Scientist: The target is uS9, a protein of the small ribosomal subunit, from Mesoplasma florum. Its sequence is: MAEKVIYRGTGRRKTSVAQVILTPGKGNIIVNGVPALEFFPYPTLVQDLEQPLVATGTEKDFDITVTVKGGGFTGQAGATRLGIARALLVASEDYRKGLRAVGLLTRDARIKERKKYGLRGARRAPQYSKR

The starting binder is this nanobody: QVQLQESGGGLVQAGGSLRLSCAASGRTISTYHMAWFRQTPGKEREFVAAIFGSDGSTLYADSVKGRLTISRGNAKNTVSLQMNVLKPDDTAVYYCAASLRGGFGGSRYWGQGTQVTVSS

A model of the two together, with the target as the first chain:
Amino acid sequence: MAEKVIYRGTGRRKTSVAQVILTPGKGNIIVNGVPALEFFPYPTLVQDLEQPLVATGTEKDFDITVTVKGGGFTGQAGATRLGIARALLVASEDYRKGLRAVGLLTRDARIKERKKYGLRGARRAPQYSKR
Amino acid sequence: QVQLQESGGGLVQAGGSLRLSCAASGRTISTYHMAWFRQTPGKEREFVAAIFGSDGSTLYADSVKGRLTISRGNAKNTVSLQMNVLKPDDTAVYYCAASLRGGFGGSRYWGQGTQVTVSS
Repeated sequence: MAEKVIYRGTGRRKTSVAQVILTPGKGNIIVNGVPALEFFPYPTLVQDLEQPLVATGTEKDFDITVTVKGGGFTGQAGATRLGIARALLVASEDYRKGLRAVGLLTRDARIKERKKYGLRGARRAPQYSKR
Repeated sequence: QVQLQESGGGLVQAGGSLRLSCAASGRTISTYHMAWFRQTPGKEREFVAAIFGSDGSTLYADSVKGRLTISRGNAKNTVSLQMNVLKPDDTAVYYCAASLRGGFGGSRYWGQGTQVTVSS
């Protein structure tokens, strides 16, 4: 029974699925084998997925390994955010109140202003274009 | 190393306002995620608000939305929490926190706290 401590969570956003593993550590975030800042083309996407860690004050407590597939980078970041939040709940139920208070336990957490322009007719949603 | 010092706490009547400030020294915090937490005796620290380093976007606990506003100070290396329409339930020690973005061996720094007391 004494084995390495891991906490798992799965998140989904649109067609993206993220499988998240937390282990005790120092705050490294690896997505599909590379650092999160190298995987995602915009730092705001990494900021998006870090929200559960900021809300719980756990930025330095875990190393995080994410396997993400499907969809674009925005969906993948959202799926990862949810997966991290769910994995944190596995680590401790004490995080639930903080995560619920900011809406990070639902699939439609509120980081979104970019989608507003993509809903006008036949236009595609912007997907990490430079701003 | 980053050192954080809160100020602006005090006693205020319900419905009143306070502005908390957090001054950072040691390093420039413009790219840090900054947050406020609060704690009442016998309870765990509770997230209040955050302002993110990359684009200045904000995150608020539902219990404080519309009443509290987090912002960065201009060239003063500070973060502020404007607190309006205060309620007795807002009574707590308020802590400023700073963390590096980007996940490269995360660090979180805490201030010493400032007491806010809201009387009915």

Where does it sit?

Colleague: On a helical surface and its neighboring loops, numbering each chain sequentially. The target's Gln47, Glu50, Gln51 and Val54 lie along a helix, flanked by loops carrying Lys26, Asn28, Glu59 and Lys60. Nothing here is measured: every structure and outcome is a computed prediction.

Scientist: Each round is compared with the reference, the best design so far. We begin with F52Y in CDR2, where the binder's Phe52 rests against the target's Gln47, Gln51 and Val54. Is the variant stronger or weaker?

Colleague: Much weaker, by prediction. It has no dependable placement on the target. Tyrosine adds only a hydroxyl, so this spot may lack room or a partner for a polar group.

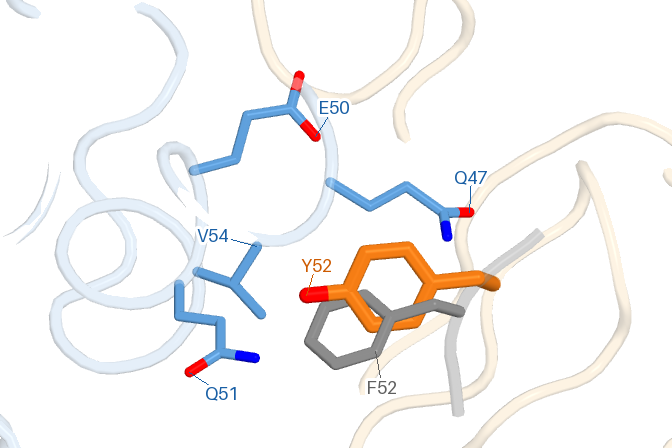
F52Y near the target's Gln47, Glu50, Gln51 and Val54, with the old side chain gray, the new one orange and target residues blue. Here and below, any dashes link polar atoms that lie close in one sampled model; the text goes by what most predictions agree on, which may be fewer bonds.

Scientist: G102H/G103V/R108Y changes CDR3. The glycine backbones hydrogen-bond to the target's Glu50, while Arg108 bonds to the Val54 backbone, lies against Gly57 and forms a salt bridge with Glu59. What would you expect for binding?

Colleague: Probably a severe weakening, with no settled complex. Larger residues may distort the glycine-rich loop, and tyrosine cannot replace the charge, but these effects can't be separated.

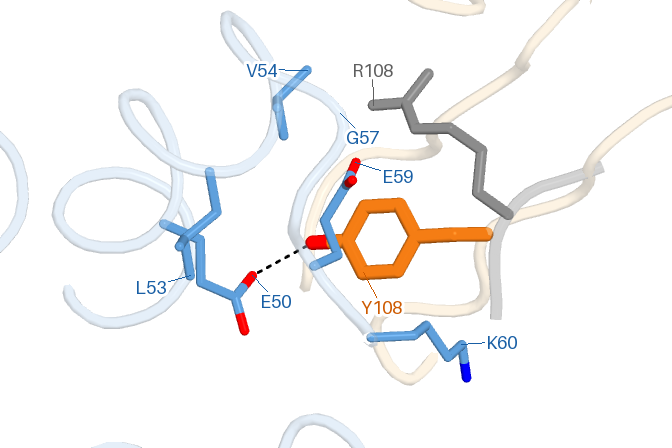
R108Y with the target's Glu50, Val54, Gly57, Glu59 and Lys60.

Scientist: In S54D/G106L/R108S, the binder's Ser54 hydrogen-bonds to the target's Gln47, Gly106 pairs backbones with Lys26, and Arg108 bridges to Glu59. How does it stack up?

Colleague: Far behind in the prediction, and its position is uncertain. Losing the salt bridge or stiffening the loop could contribute, though no single mutation can be blamed.

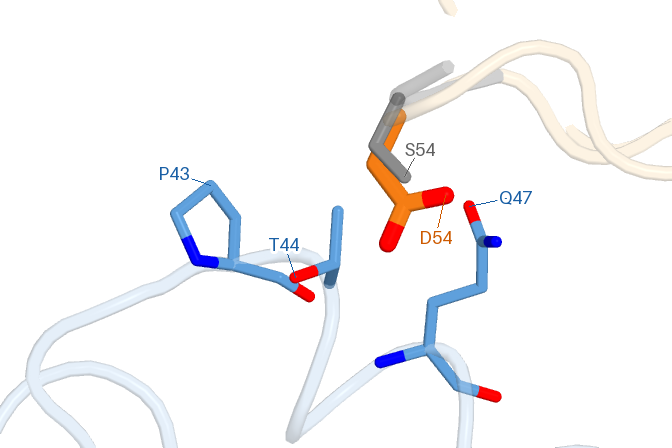
S54D beside the target's Pro43, Thr44 and Gln47.

Scientist: The binder's Asp55, in CDR2, touches the target's Thr44 and hydrogen-bonds to Gln47. Is D55F a better binder?

Colleague: No, it is predicted to be far poorer, without a convincing fit. A phenyl ring cannot supply aspartate's side-chain hydrogen bonding, and its bulk may crowd the loop.

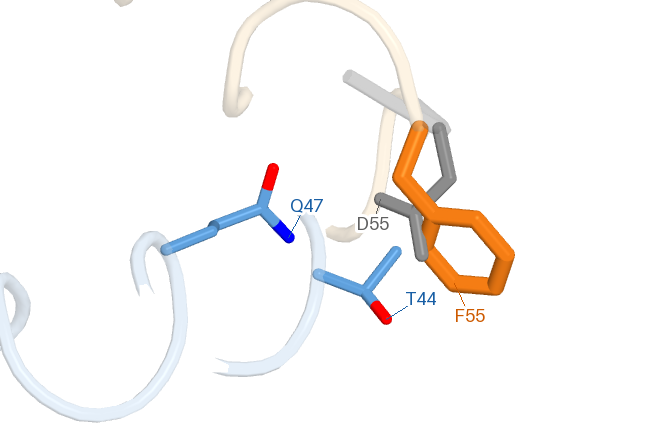
D55F beside the target's Thr44 and Gln47.

Scientist: Now F52Q/L59Q/R101L. Phe52 lies on the target's helix, Leu59 contacts its Gln51 and Val102, and Arg101 in CDR3 only grazes Leu37, Pro43 and Glu50. Weaker or stronger?

Colleague: Much weaker, as modelled, with no reliable arrangement. The glutamines make a hydrophobic surface polar, a plausible cause, but the change at 101 is mixed in.

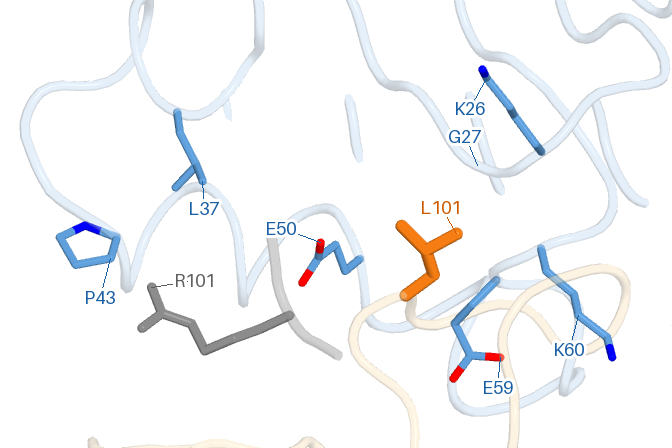
R101L among target residues including Leu37, Pro43 and Glu50.

Scientist: R101M changes that lightly touching arginine alone. Does it hold the target more tightly?

Colleague: Seemingly yes, with a large predicted gain, and it becomes the reference. Met101 nestles against the target's Gly27, Ile29, Glu50, Leu53 and Glu59, and the framework's Phe37 picks up Thr56. The binder's Gly102 loses its bond to Glu50, and Phe104 leaves Leu37. In this loop arrangement, a flexible, uncharged chain appears to fill a partly hydrophobic niche.

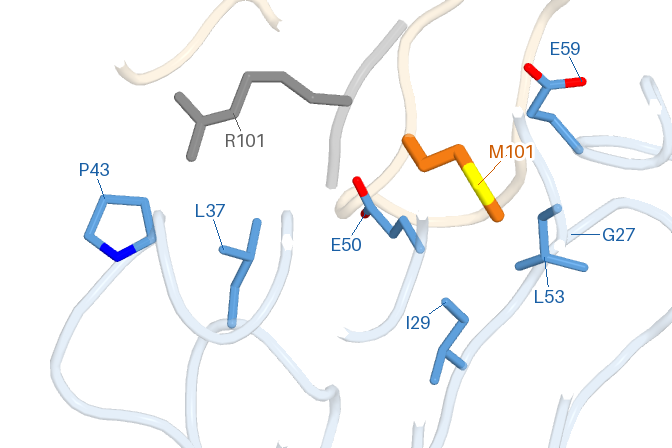
R101M with the target's Gly27, Ile29, Glu50, Leu53 and Glu59.

Scientist: Next door, Leu100 has no lasting contact with the target. Is L100D stronger or weaker?

Colleague: Weaker, the prediction says. Asp100 finds no steady partner either. The binder's Gly102 and Gly103 gain bonds to Glu50, and Phe104 returns to Leu37, but His33 slips off Val54, Ser54 packs less on Gln47, and Ser99 loses its bond to Glu59. The effect looks indirect, perhaps through the loop's shape.

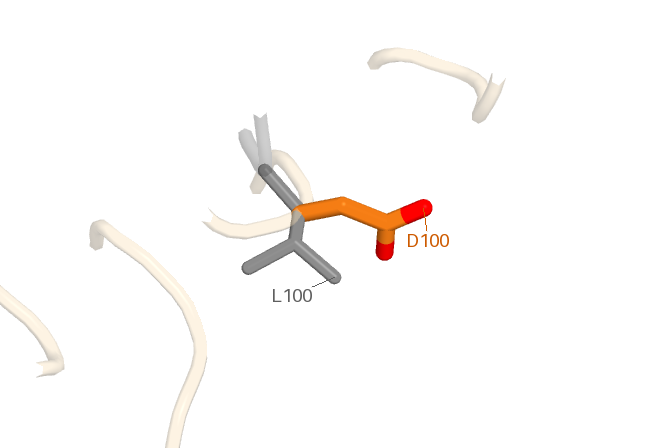
L100D, with no target residue near enough to draw.

Scientist: His33, in the binder's CDR1, hydrogen-bonds to the target's Glu50 and touches Gln47 and Val54. What should H33E do?

Colleague: Probably weaken binding greatly, as no trustworthy complex emerges. Glutamate would face Glu50 with the same charge, likely trading a hydrogen bond for repulsion.

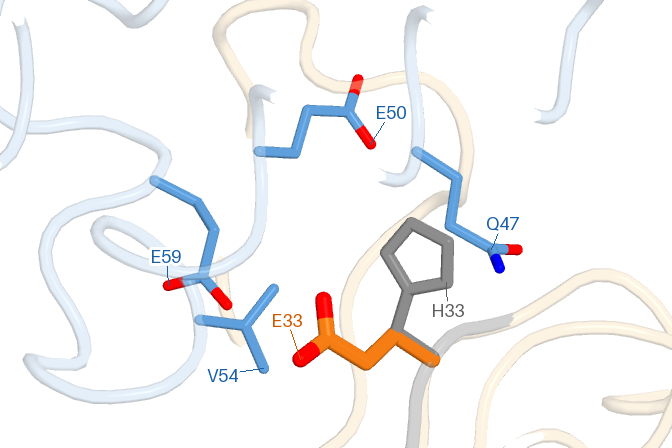
H33E near the target's Gln47, Glu50, Val54 and Glu59.

Scientist: Take S54F/L100D/F104T. Ser54 bonds to and rests on the target's Gln47, Leu100 has no steady partner, and Phe104 brushes Lys26 and Asn28. How does this compare?

Colleague: It is predicted to come out ahead, and all three mutations carry forward. Phe54 covers the target's Pro43 and Thr44 while keeping the backbone bond to Gln47. Asp100 forms a salt bridge with Lys60, and Thr104 skims Leu37 and Lys60. Gly102 regains Glu50, although Met101 leaves Gly27 and Ile29, and the binder's Asp62 stops packing on Ala101. Since L100D alone hurts, its companions evidently matter, but neither can be singled out.

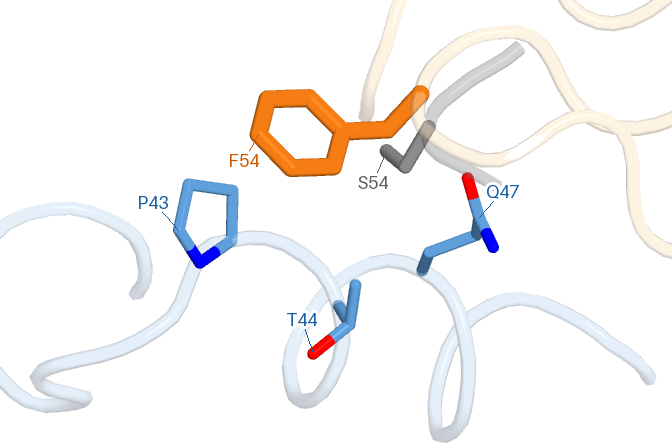
S54F beside the target's Pro43, Thr44 and Gln47.

Scientist: Arg108 now forms salt bridges with the target's Glu59 and Asp61, bonds to the Gly57 backbone and leans on Gly57 and Lys60. Is R108A a better binder?

Colleague: No, far poorer by prediction. The nanobody shifts to a different pose, where Ala108 only grazes the target's Gln51 and Val102. This suggests that arginine's charge and reach help anchor the orientation.

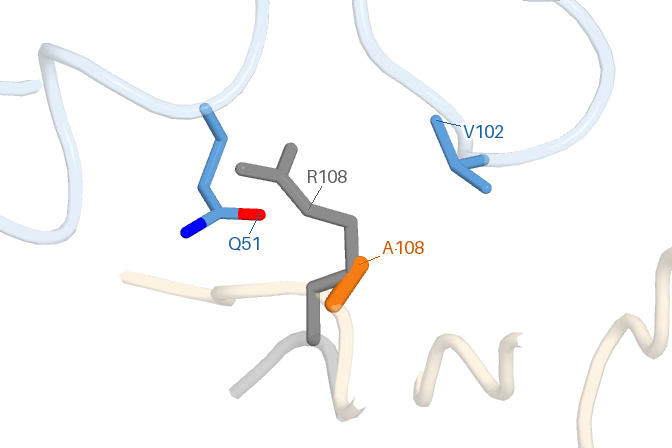
R108A with the target's Gln51 and Val102, the old binder overlaid on the new pose.

Scientist: The binder's Phe54 sits on the target's Pro43 and Thr44, its backbone bonded to Gln47. Weaker or stronger with F54I?

Colleague: Neither: they are predicted to be about level, so phenylalanine stays. Ile54 keeps those contacts and also packs against Gln47. Hydrophobic bulk seems sufficient here, aromatic or not.

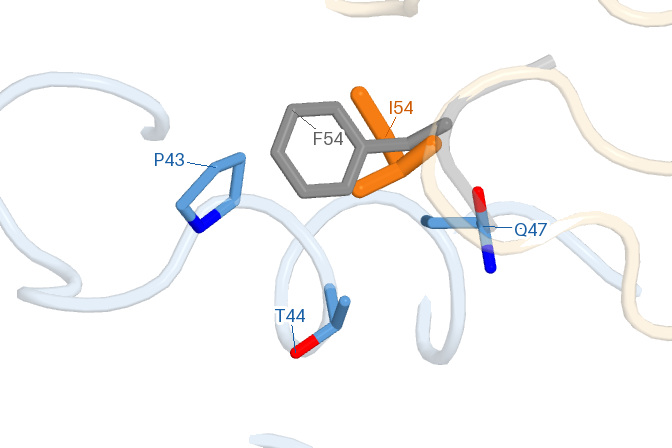
F54I beside the target's Pro43, Thr44 and Gln47.

Scientist: R108G removes the side chain that pairs with the target's Glu59 and Asp61. Does it grip more tightly?

Colleague: Seemingly not; the modelled grip loosens. Gly108 makes only glancing contact with Lys60, and the binder's Phe54 trades Thr44 for Gln47. The missing salt bridges are again the likely cost. The contacts don't explain why glycine fares less badly than alanine.

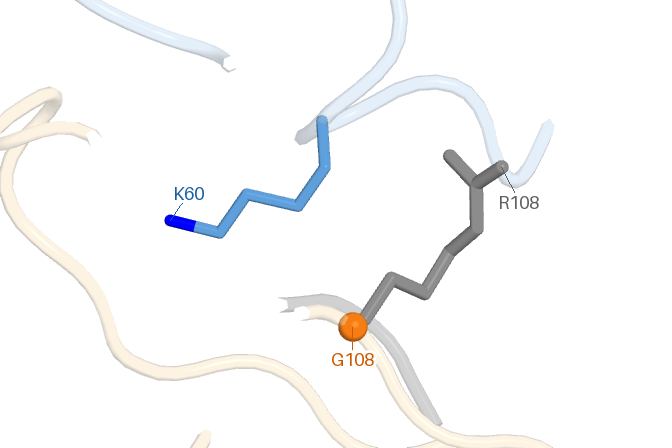
R108G near the target's Lys60, the old binder overlaid on the new pose.

Scientist: For F52N/S99T/S107A, Phe52 covers the target's Gln47, Gln51 and Val54, Ser99 touches and hydrogen-bonds to Glu59, and Ser107 just reaches Lys60. Stronger or weaker?

Colleague: Predicted to be much weaker, with no clear docking position. A polar replacement at 52 fits the earlier pattern, though the CDR3 mutations may share responsibility.

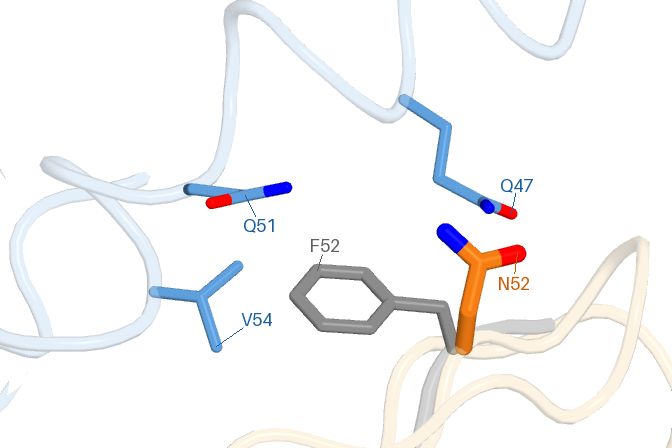
F52N near the target's Gln47, Gln51 and Val54.

Scientist: The binder's Asp100 has its salt bridge to the target's Lys60. What do you expect from D100E?

Colleague: Probably stronger binding, making it the new reference. Glu100 contacts Lys60 through a backbone hydrogen bond in place of the salt bridge, and Gly105 gains a backbone bond to Lys60 too. The longer side chain may let the loop settle differently; better charge pairing doesn't appear to be the reason.

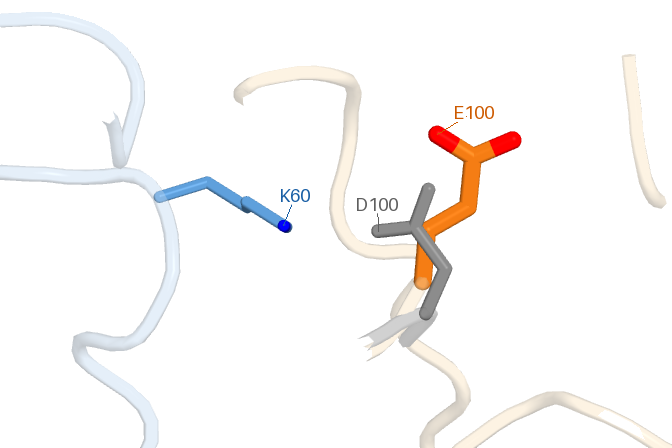
D100E beside the target's Lys60.

Scientist: Met101 by now only brushes the target's Glu50. How does M101R stack up against the reference?

Colleague: Ahead in the prediction, so it is kept. Arg101 also just brushes Glu50, but the binder's His33 now packs against that residue and Gly106 pairs backbones with Lys26, while Arg108 loses its bond to Gly57. Methionine had already left its niche, so the preference at 101 probably depends on the surrounding loop. Arginine's own contacts don't explain the gain.

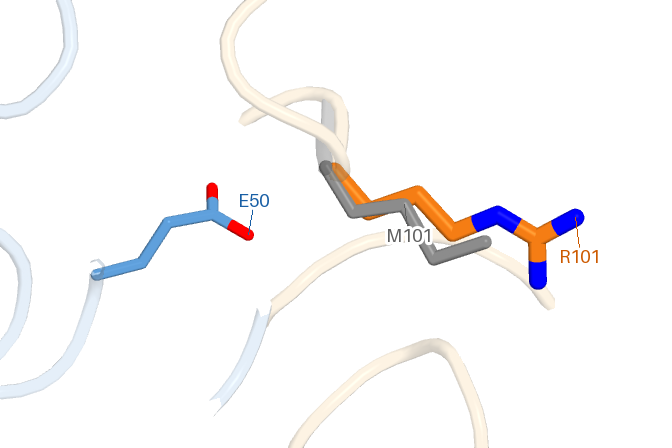
M101R beside the target's Glu50.

Scientist: Which design is best overall?

Colleague: That one, which differs from the start by S54F/L100E/F104T. It is predicted to bind far better, with a confidently modelled interface. Its sequence is: QVQLQESGGGLVQAGGSLRLSCAASGRTISTYHMAWFRQTPGKEREFVAAIFGFDGSTLYADSVKGRLTISRGNAKNTVSLQMNVLKPDDTAVYYCAASERGGTGGSRYWGQGTQVTVSS

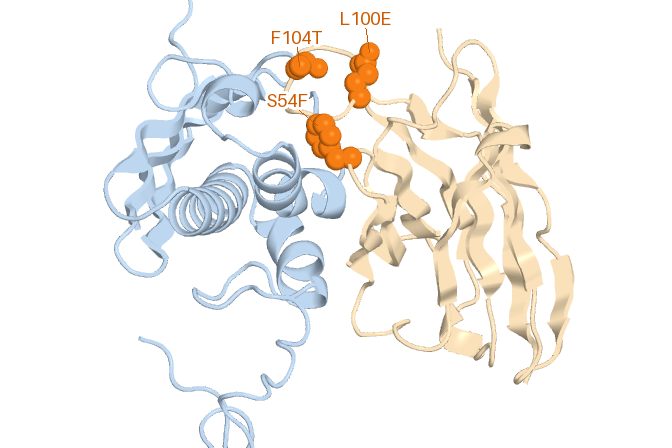
The final complex, with the target pale blue, the binder pale orange and side chains that differ from the start as orange spheres.

Scientist: So what does this target want from a binder?

Colleague: The predictions favor hydrophobic cover for its helical surface: Phe52 over Gln47, Gln51 and Val54, and phenylalanine or isoleucine at binder position 54 near Pro43. The framework's Phe37, Phe47 and Leu59 extend that cover to the target's Ala55, Thr56 and Val102, though none is varied alone.

They also favor polar partners: His33 for Glu50, Asp55 for Gln47, and the long, positive Arg108 for Glu59. The binder's CDR3 glycines supply backbone bonds to Lys26, Asn28, Ile29 and Glu50. Glu100 and Arg101 suit the final loop, but those positions need judging alongside their neighbors.

The changes to avoid, by these predictions, are polar groups at 52, an acid facing Glu50, a bulky ring at 55 and a shortened side chain at 108. Enlarging the glycines looks risky too, though that evidence comes only from combined mutations.